# A minibinder against a Chloracidobacterium zinc finger/thioredoxin putative domain-containing protein

Target sequence: MKVVCTQCRAKFDIQEKNLPDKPFQVNCPKCRFEMTVKPPPKATPTLRGAPKRMQANQDAIMQLVALLTGQTARNADGSTGPLASWQRRQTLLCLADPAQAQHVLEKLDHQAYAPTVCTEVSKAIELMRDSRVDMVLLDPQFDSANQGGITILRHINSLPPKYRRRTYLVLVSPQVKTLDTYMAFLNGVNLTINTSDIDTINQILERSIRDFNELYRGYNAAAGLSPF

Starting minibinder sequence: MESREEFISYYRRLRKELSDEELKEKIRERFKEETKDLPEELKEFFKRMLEYILRFRDKNPGENKELWDALFHQLYDLLELIEEYREENR

Folding the sequences together gives this model.
Amino acid sequence: MKVVCTQCRAKFDIQEKNLPDKPFQVNCPKCRFEMTVKPPPKATPTLRGAPKRMQANQDAIMQLVALLTGQTARNADGSTGPLASWQRRQTLLCLADPAQAQHVLEKLDHQAYAPTVCTEVSKAIELMRDSRVDMVLLDPQFDSANQGGITILRHINSLPPKYRRRTYLVLVSPQVKTLDTYMAFLNGVNLTINTSDIDTINQILERSIRDFNELYRGYNAAAGLSPF
Amino acid sequence: MESREEFISYYRRLRKELSDEELKEKIRERFKEETKDLPEELKEFFKRMLEYILRFRDKNPGENKELWDALFHQLYDLLELIEEYREENR
Repeated sequence: MKVVCTQCRAKFDIQEKNLPDKPFQVNCPKCRFEMTVKPPPKATPTLRGAPKRMQANQDAIMQLVALLTGQTARNADGSTGPLASWQRRQTLLCLADPAQAQHVLEKLDHQAYAPTVCTEVSKAIELMRDSRVDMVLLDPQFDSANQGGITILRHINSLPPKYRRRTYLVLVSPQVKTLDTYMAFLNGVNLTINTSDIDTINQILERSIRDFNELYRGYNAAAGLSPF
Repeated sequence: MESREEFISYYRRLRKELSDEELKEKIRERFKEETKDLPEELKEFFKRMLEYILRFRDKNPGENKELWDALFHQLYDLLELIEEYREENR
């Protein structure tokens, strides 16, 4: 399949053998920018999209991994089973207080989100370049010695539009009101969460994502894109 | 298309010379021109997004330079989205 890098606009081919049925990450061979690539839709959209033999092997591997790690796999039809790590929203926790990071880890729905804790801005940026990152929870005081808060904010807001709208930026702070659309707009983020509301973080995230998908419904349909 | 810095600089200058309603109308005229060749459902989408962005000014009356700067950044993001659709759907 052909892919165009959104940073340098280089065109390159990815071998279609062994592609996952879900969006996956690939590095641009020219500029090394990591992109999320959506597999091409099948002409007859059957479940899984891969040849039956290959899809069956992938499903079996995912189930074995889930059993060994205490996770279960979600089937393409939405049936029971937790999602494999790559199928969940890849979520960076860029928080200043380790206790707050632990609190978020305990409350976040690990069936929908795959969290990674960051303590340094350079590592957070490296992860965003080297892997798919769908969501970033950012404390303005993150890695303050290296201006981590503003650096992450600027990095994400410099992404091309198709990657920016696939990267959910959440500002987490005791100094913001939860679901404050004015402050989200002013700060260039998708969502604000007050640290006092972390106990209900999943409900807040689901409400915010639903409203975002409603806003972009027309564009996504016209551009052939899935909701966030 | 102009750079983000050029876009913002131009509209910052217009903000100093125009009323809020005159400035919003200039912005509406720009986006009507930018979307004129798109399918009708996308014209409606971009019109709705434009009005969603401009509504933040209406909800927050009074002088607010930081709000206008945030608005100009969001408007430029919307222009980039229009251009990206064109490139992918010529």

The site on this Chloracidobacterium protein was mostly helical and had three parts: a patch formed by Thr181, Tyr182, Phe185 and Leu186, a second largely hydrophobic patch around Leu215, Tyr216 and Tyr219, and a positively charged edge where Lys162 and Arg165 lay near Pro161. The 90-residue binder met it mainly with helices 3 and 4.

All structures and outcomes here were computational predictions, and none was tested experimentally. Each trial mutated the incumbent, the best design up to that point, and was compared with it.

## Around the target's Lys162 and Tyr219

The first trial was Asn64Gln + Glu84Asp, and this variant was predicted to be a weaker binder than the incumbent. The binder's loop residue Asn64 had hydrogen-bonded to the target's Tyr182, whereas the longer glutamine found no stable partner. On helix 4, the shorter Asp84 still touched the target's Lys162 but lost the glutamate's hydrogen bond to that residue's backbone. The binder's Leu67 also slipped off the target's Phe185. Both mutations kept the functional group and changed its reach, suggesting that length mattered at one or both positions.

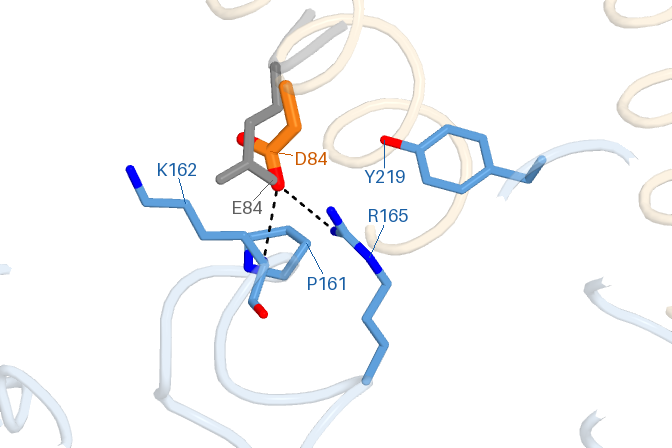
Glu84Asp near the target's Pro161, Lys162, Arg165 and Tyr219, with the old side chain in gray, the new one in orange and target residues in blue. Throughout, dashed lines are the polar contacts of just the one model drawn; the text goes by what most predictions agree on, which may be fewer bonds.

In silico, the affinity of the next variant, Phe56Leu + Glu84Trp, declined sharply relative to the incumbent. Phe56, on helix 3, had covered the target's Thr181, Tyr182 and Phe185, but leucine reached only Phe185. Trp84 lay against the target's Lys162, Tyr219 and Leu225 while giving up the backbone hydrogen bond, and the binder's Leu67 again lost Phe185. The extra surface touched by tryptophan apparently did not make up for these losses.

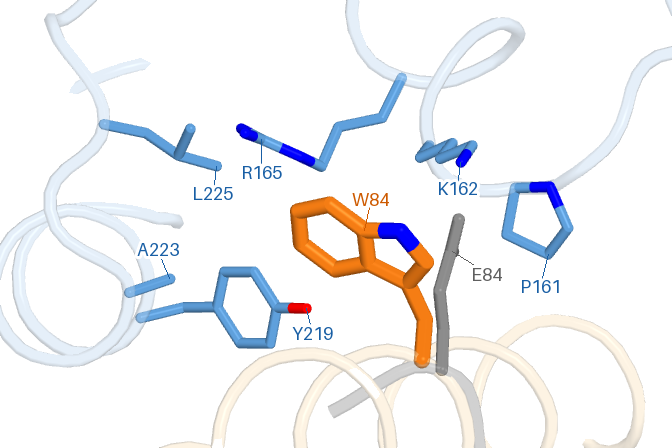
Glu84Trp with the target's Lys162, Tyr219, Leu225 and nearby residues.

The predicted consequence of Tyr52Arg + Tyr85Trp was strengthened binding. Tyr52, on helix 3, had only grazed the target's Leu215, while arginine rested against it, as the long hydrocarbon stem of that side chain allows. On helix 4, Trp85 kept the tyrosine's contacts with the target's Tyr219 and Ala223 and added Ala222. Either mutation could have helped by covering more nonpolar surface, and both were carried into the new incumbent.

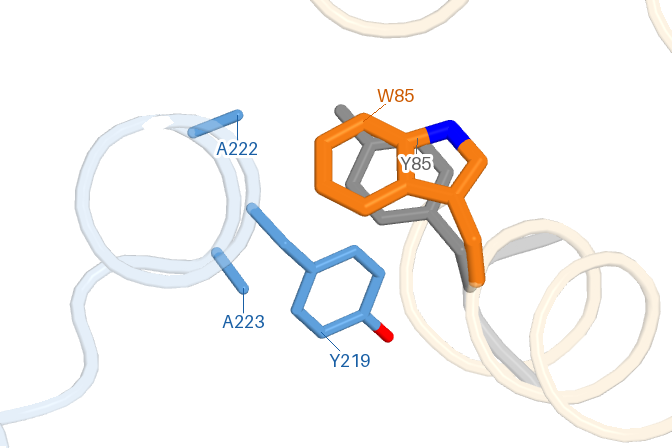
Tyr85Trp beside the target's Tyr219, Ala222 and Ala223.

## The contact faces of binder helices 3 and 4

The modelled binding of Phe45Glu + Phe56Leu fell far short of the incumbent's. Both phenylalanines sat on helix 3, where Phe45 had leaned on the target's Tyr216 and Tyr219, and Phe56 on its Thr181 and Phe185. The variant could not be placed on the target with confidence, so its contacts were unknown. Putting a charge against one hydrophobic patch while removing a ring from the other plausibly weakened both.

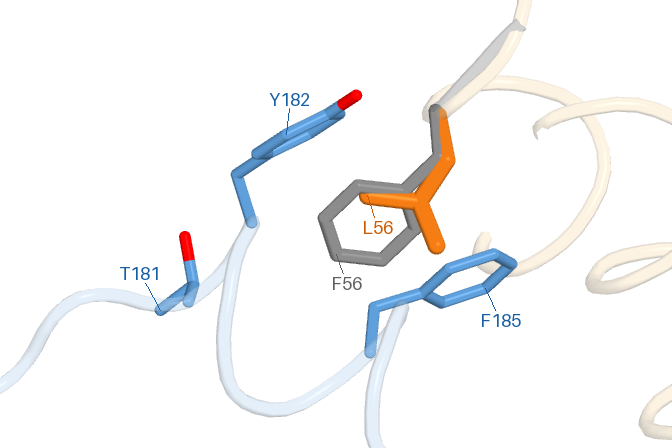
Phe56Leu, laid onto the earlier design's pose, near the target's Thr181, Tyr182 and Phe185.

As a variant of the incumbent, Phe45Leu + Leu81Ser was predicted to be a much weaker binder. It too lacked a reliable pose. Leucine kept position 45 hydrophobic but had no flat ring to offer the target's tyrosines. Leu81, on helix 4, had touched the target's Arg165 and Tyr219, which serine was probably too short to reach. Both mutations thus trimmed side chains around Tyr219, and their effects could not be separated.

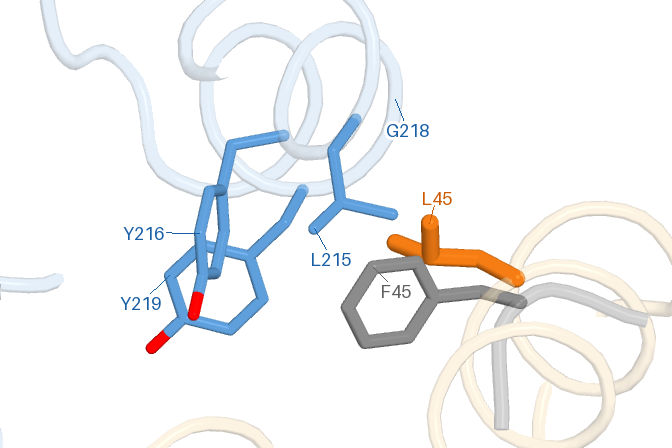
Phe45Leu near the target's Leu215, Tyr216 and Tyr219.

The computed affinity of Ala70Met + Glu84Phe dropped steeply from the incumbent's. Ala70, on helix 4, had fitted against the target's Phe185 and Leu186, where methionine may have been too bulky. In this incumbent, Glu84 made a salt bridge with the target's Arg165 as well as its hydrogen bond to the Lys162 backbone, and phenylalanine could form neither. With no trustworthy pose for the variant, these explanations remained inferences.

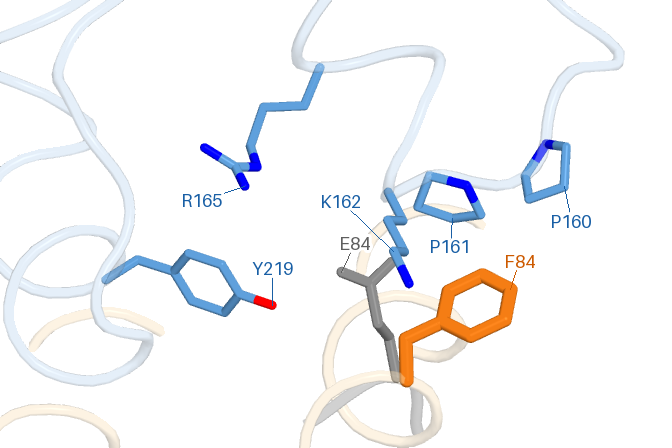
Glu84Phe near the target's Pro161, Lys162 and Arg165.

For Phe56Tyr + Leu81Glu, the predicted consequence was stronger binding. Tyr56 kept the ring against the target's Thr181 and Phe185, touched Tyr182 as well, and hydrogen-bonded to the Thr181 backbone. Glu81 traded leucine's packing on the target's Arg165 and Tyr219 for a salt bridge to Arg165, a hydrogen bond to Tyr216 and contact with Pro161. The binder's Glu84 also came to touch Pro161.

Each new polar group had found a partner, which probably offset the cost of removing it from water. Unlike serine, glutamate offered both length and a charge complementary to the target's edge. The credit could not be divided, and the pair entered the incumbent together.

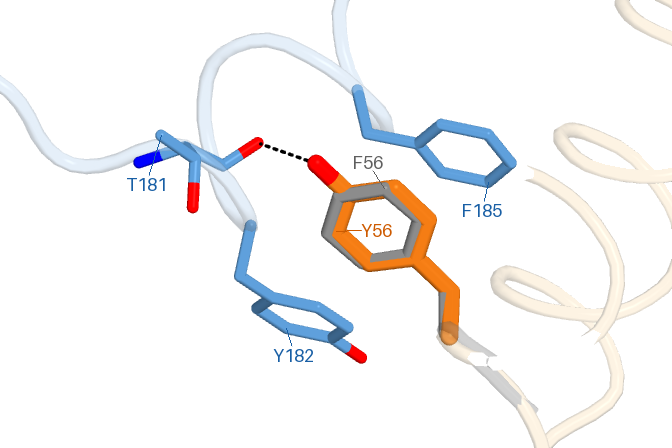
Phe56Tyr with the target's Thr181, Tyr182 and Phe185.

Ala70Gly + Glu84Lys was predicted to underperform the incumbent by a wide margin, and its position on the target was uncertain. Glycine removed the methyl group that had met the target's Phe185 and Leu186, and it also tends to destabilize helices. Lys84 put a positive charge where glutamate had engaged the target's Lys162 and Arg165, inviting repulsion. Together with the methionine result, this hinted that position 70 suited a small side chain, although both of those trials had also replaced Glu84.

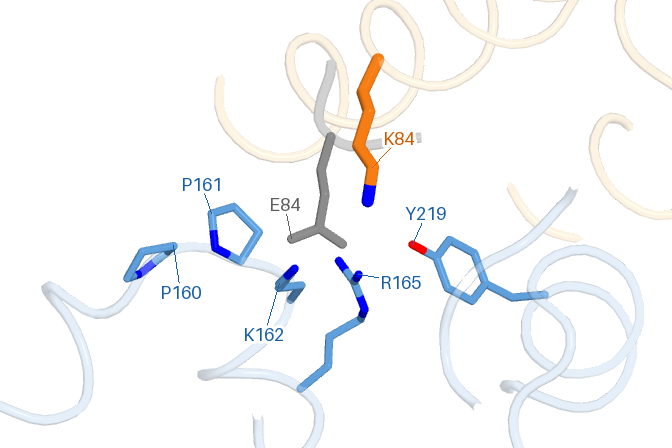
Glu84Lys near the target's Pro161, Lys162 and Arg165.

## The target's Phe185 patch and the interface rim

With Gln74His alone, the design was predicted to be a stronger binder than the incumbent. This helix 4 residue packed against the target's Phe185 and hydrogen-bonded to its backbone both before and after, so the contacts did not explain the gain. The more rigid histidine ring may have presented the same interactions more favorably. His74 joined the incumbent.

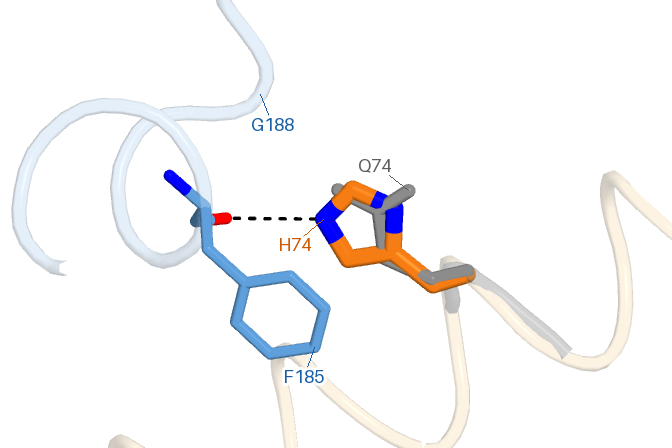
Gln74His beside the target's Phe185 and Gly188.

In silico, the Glu41Val + Arg55Lys variant's affinity fell far below the incumbent's, and no dependable pose emerged. Both residues were on helix 3, where Glu41 had merely brushed the target's Ala222 and Arg55 had no lasting target contact. The interface contacts therefore offered little explanation. Valine is branched close to the backbone and is a poorer helix former than glutamate, so the cost may have arisen within the binder.

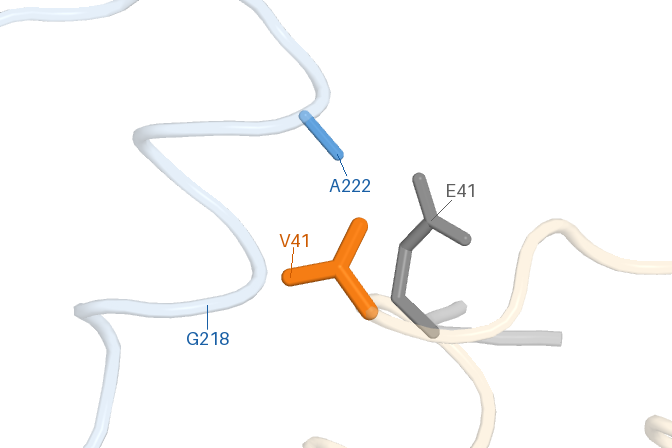
Glu41Val near the target's Gly218 and Ala222.

The modelled consequence of Leu67Ala was weakened binding. Leu67, on helix 4, had nestled against the target's Tyr182, Phe185 and Leu186, all of which alanine scarcely reached. Hydrogen bonds from the binder's Tyr56 to the target's Thr181 backbone, and from its Asn64 to the target's Tyr182, also disappeared. This single mutation suggested that the leucine both filled the patch and steadied the polar contacts around it.

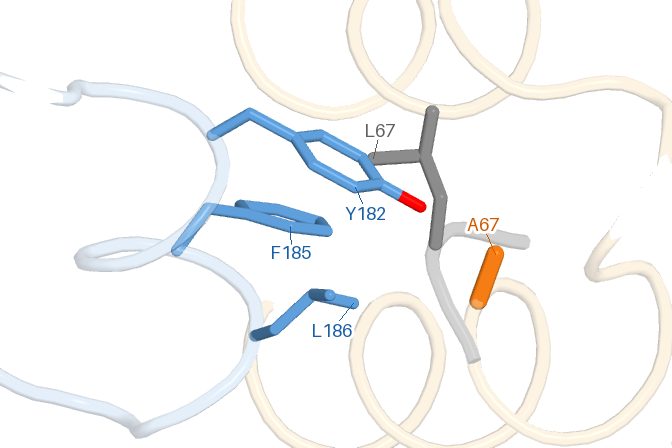
Leu67Ala with the target's Tyr182, Phe185 and Leu186.

The predicted binding of Leu67Ala + Asn89His also trailed the incumbent's. Ala67 again left the target's patch thinly covered, and the same hydrogen bonds were lost. Near the end of helix 4, Asn89 had made no persistent target contact, and histidine only skimmed the target's Ala222 and Ala223. That glancing touch did not rescue the variant.

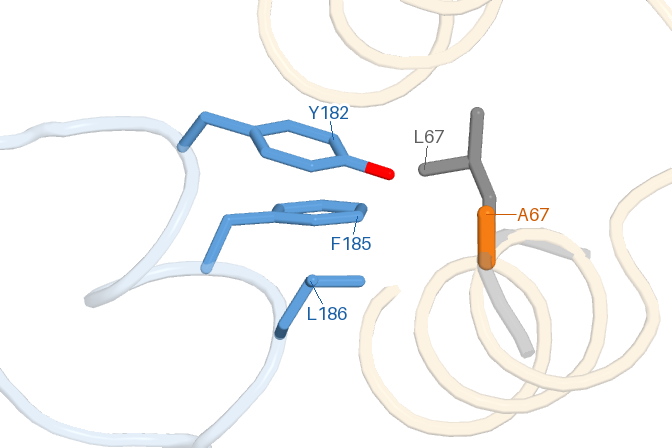
Leu67Ala near the target's Tyr182, Phe185 and Leu186.

The Lys59Tyr variant was predicted to be about as effective a binder as the incumbent. Neither side chain at this helix 3 position engaged the target consistently, so the added ring had nothing there to cover. The hydrogen bond from the binder's Glu81 to the target's Tyr216, absent from the current incumbent, reappeared without a clear benefit. The incumbent kept Lys59.

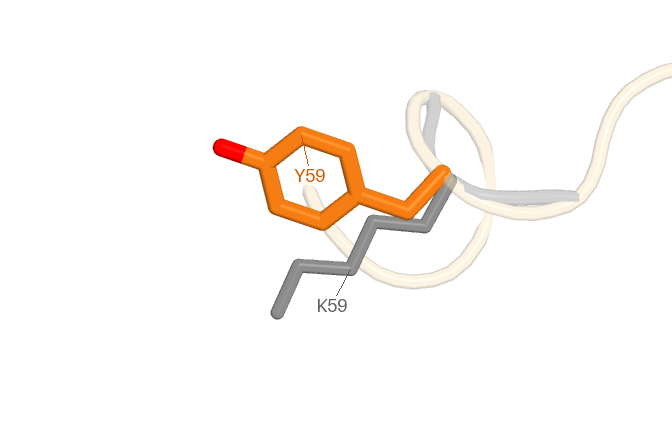
Lys59Tyr, with no target residue close enough to be drawn.

The computed affinity of Glu41Val + Asn60Ala declined greatly relative to the incumbent, and the variant could not be positioned reliably. Besides replacing the glutamate that lay lightly against the target's Ala222, it shortened a loop residue that had rested on the target's Tyr182. Both variants carrying Val41 had now fared badly, which cast suspicion on it, but it was never tested alone.

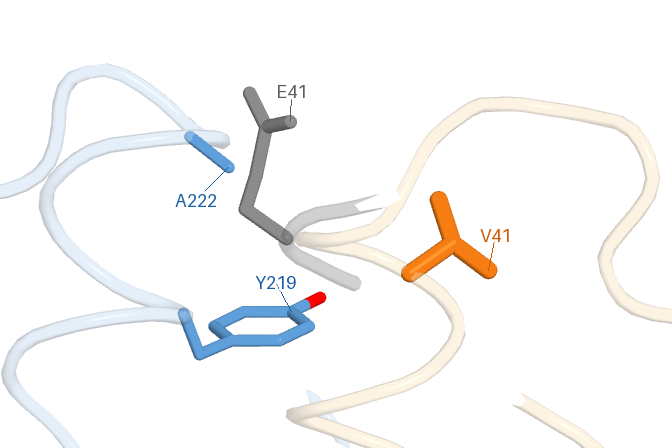
Glu41Val, laid onto the earlier design's pose, near the target's Tyr219 and Ala222.

The predicted consequence of Glu66Lys + Leu67Ala was weaker binding. Glu66, on helix 4, had packed against the target's Leu186, which lysine hardly touched, and Ala67 again fell short of the patch. The binder's Asn64 lost its hydrogen bond to the target's Tyr182, and its Leu71 lost contact with Phe185. Since Leu67Ala had been unfavorable alone, the lysine's own effect was unclear.

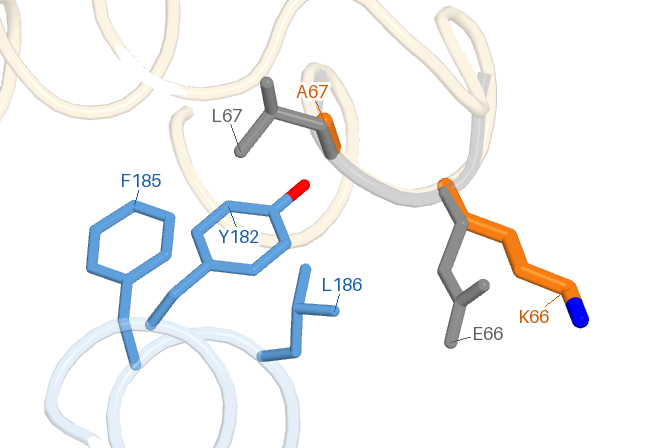
Glu66Lys + Leu67Ala near the target's Tyr182, Phe185 and Leu186.

## The interface as a whole

The best design carried Tyr52Arg + Phe56Tyr + Gln74His + Leu81Glu + Tyr85Trp. It was predicted to bind far better than the starting design, with a confidently modelled interface.

Final minibinder sequence: MESREEFISYYRRLRKELSDEELKEKIRERFKEETKDLPEELKEFFKRMLERILRYRDKNPGENKELWDALFHHLYDLLEEIEEWREENR

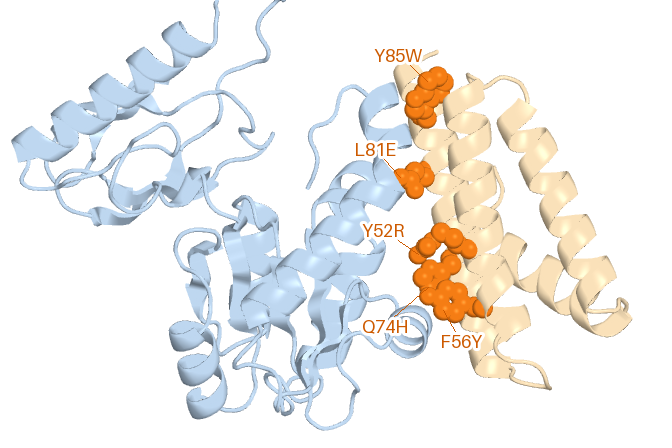
The whole final complex, with the target in pale blue, the binder in pale orange and the side chains that differ from the start as orange spheres.

At the target's Phe185 patch, the predictions favored close packing supported by hydrogen bonds. The clearest evidence was for the binder's Leu67 over alanine and His74 over glutamine, each isolated by a single mutation. Paired mutations also pointed to tyrosine at 56, a small alanine at 70 and asparagine at 64.

Around the target's Leu215 and Tyr219, the favored design offered aromatic rings at binder positions 45 and 85 and a long arginine at 52, alongside the untested Leu42, Phe46 and Met49. At the target's positively charged edge, it placed glutamates at binder positions 81 and 84, both reaching Arg165.

The predictions argued against shrinking binder positions 45, 56, 67 or 81, and against a shorter, aromatic or positive residue at 84. They also disfavored methionine or glycine at 70 and valine at 41. Except at position 67, these warnings came only from paired mutations, so each was provisional.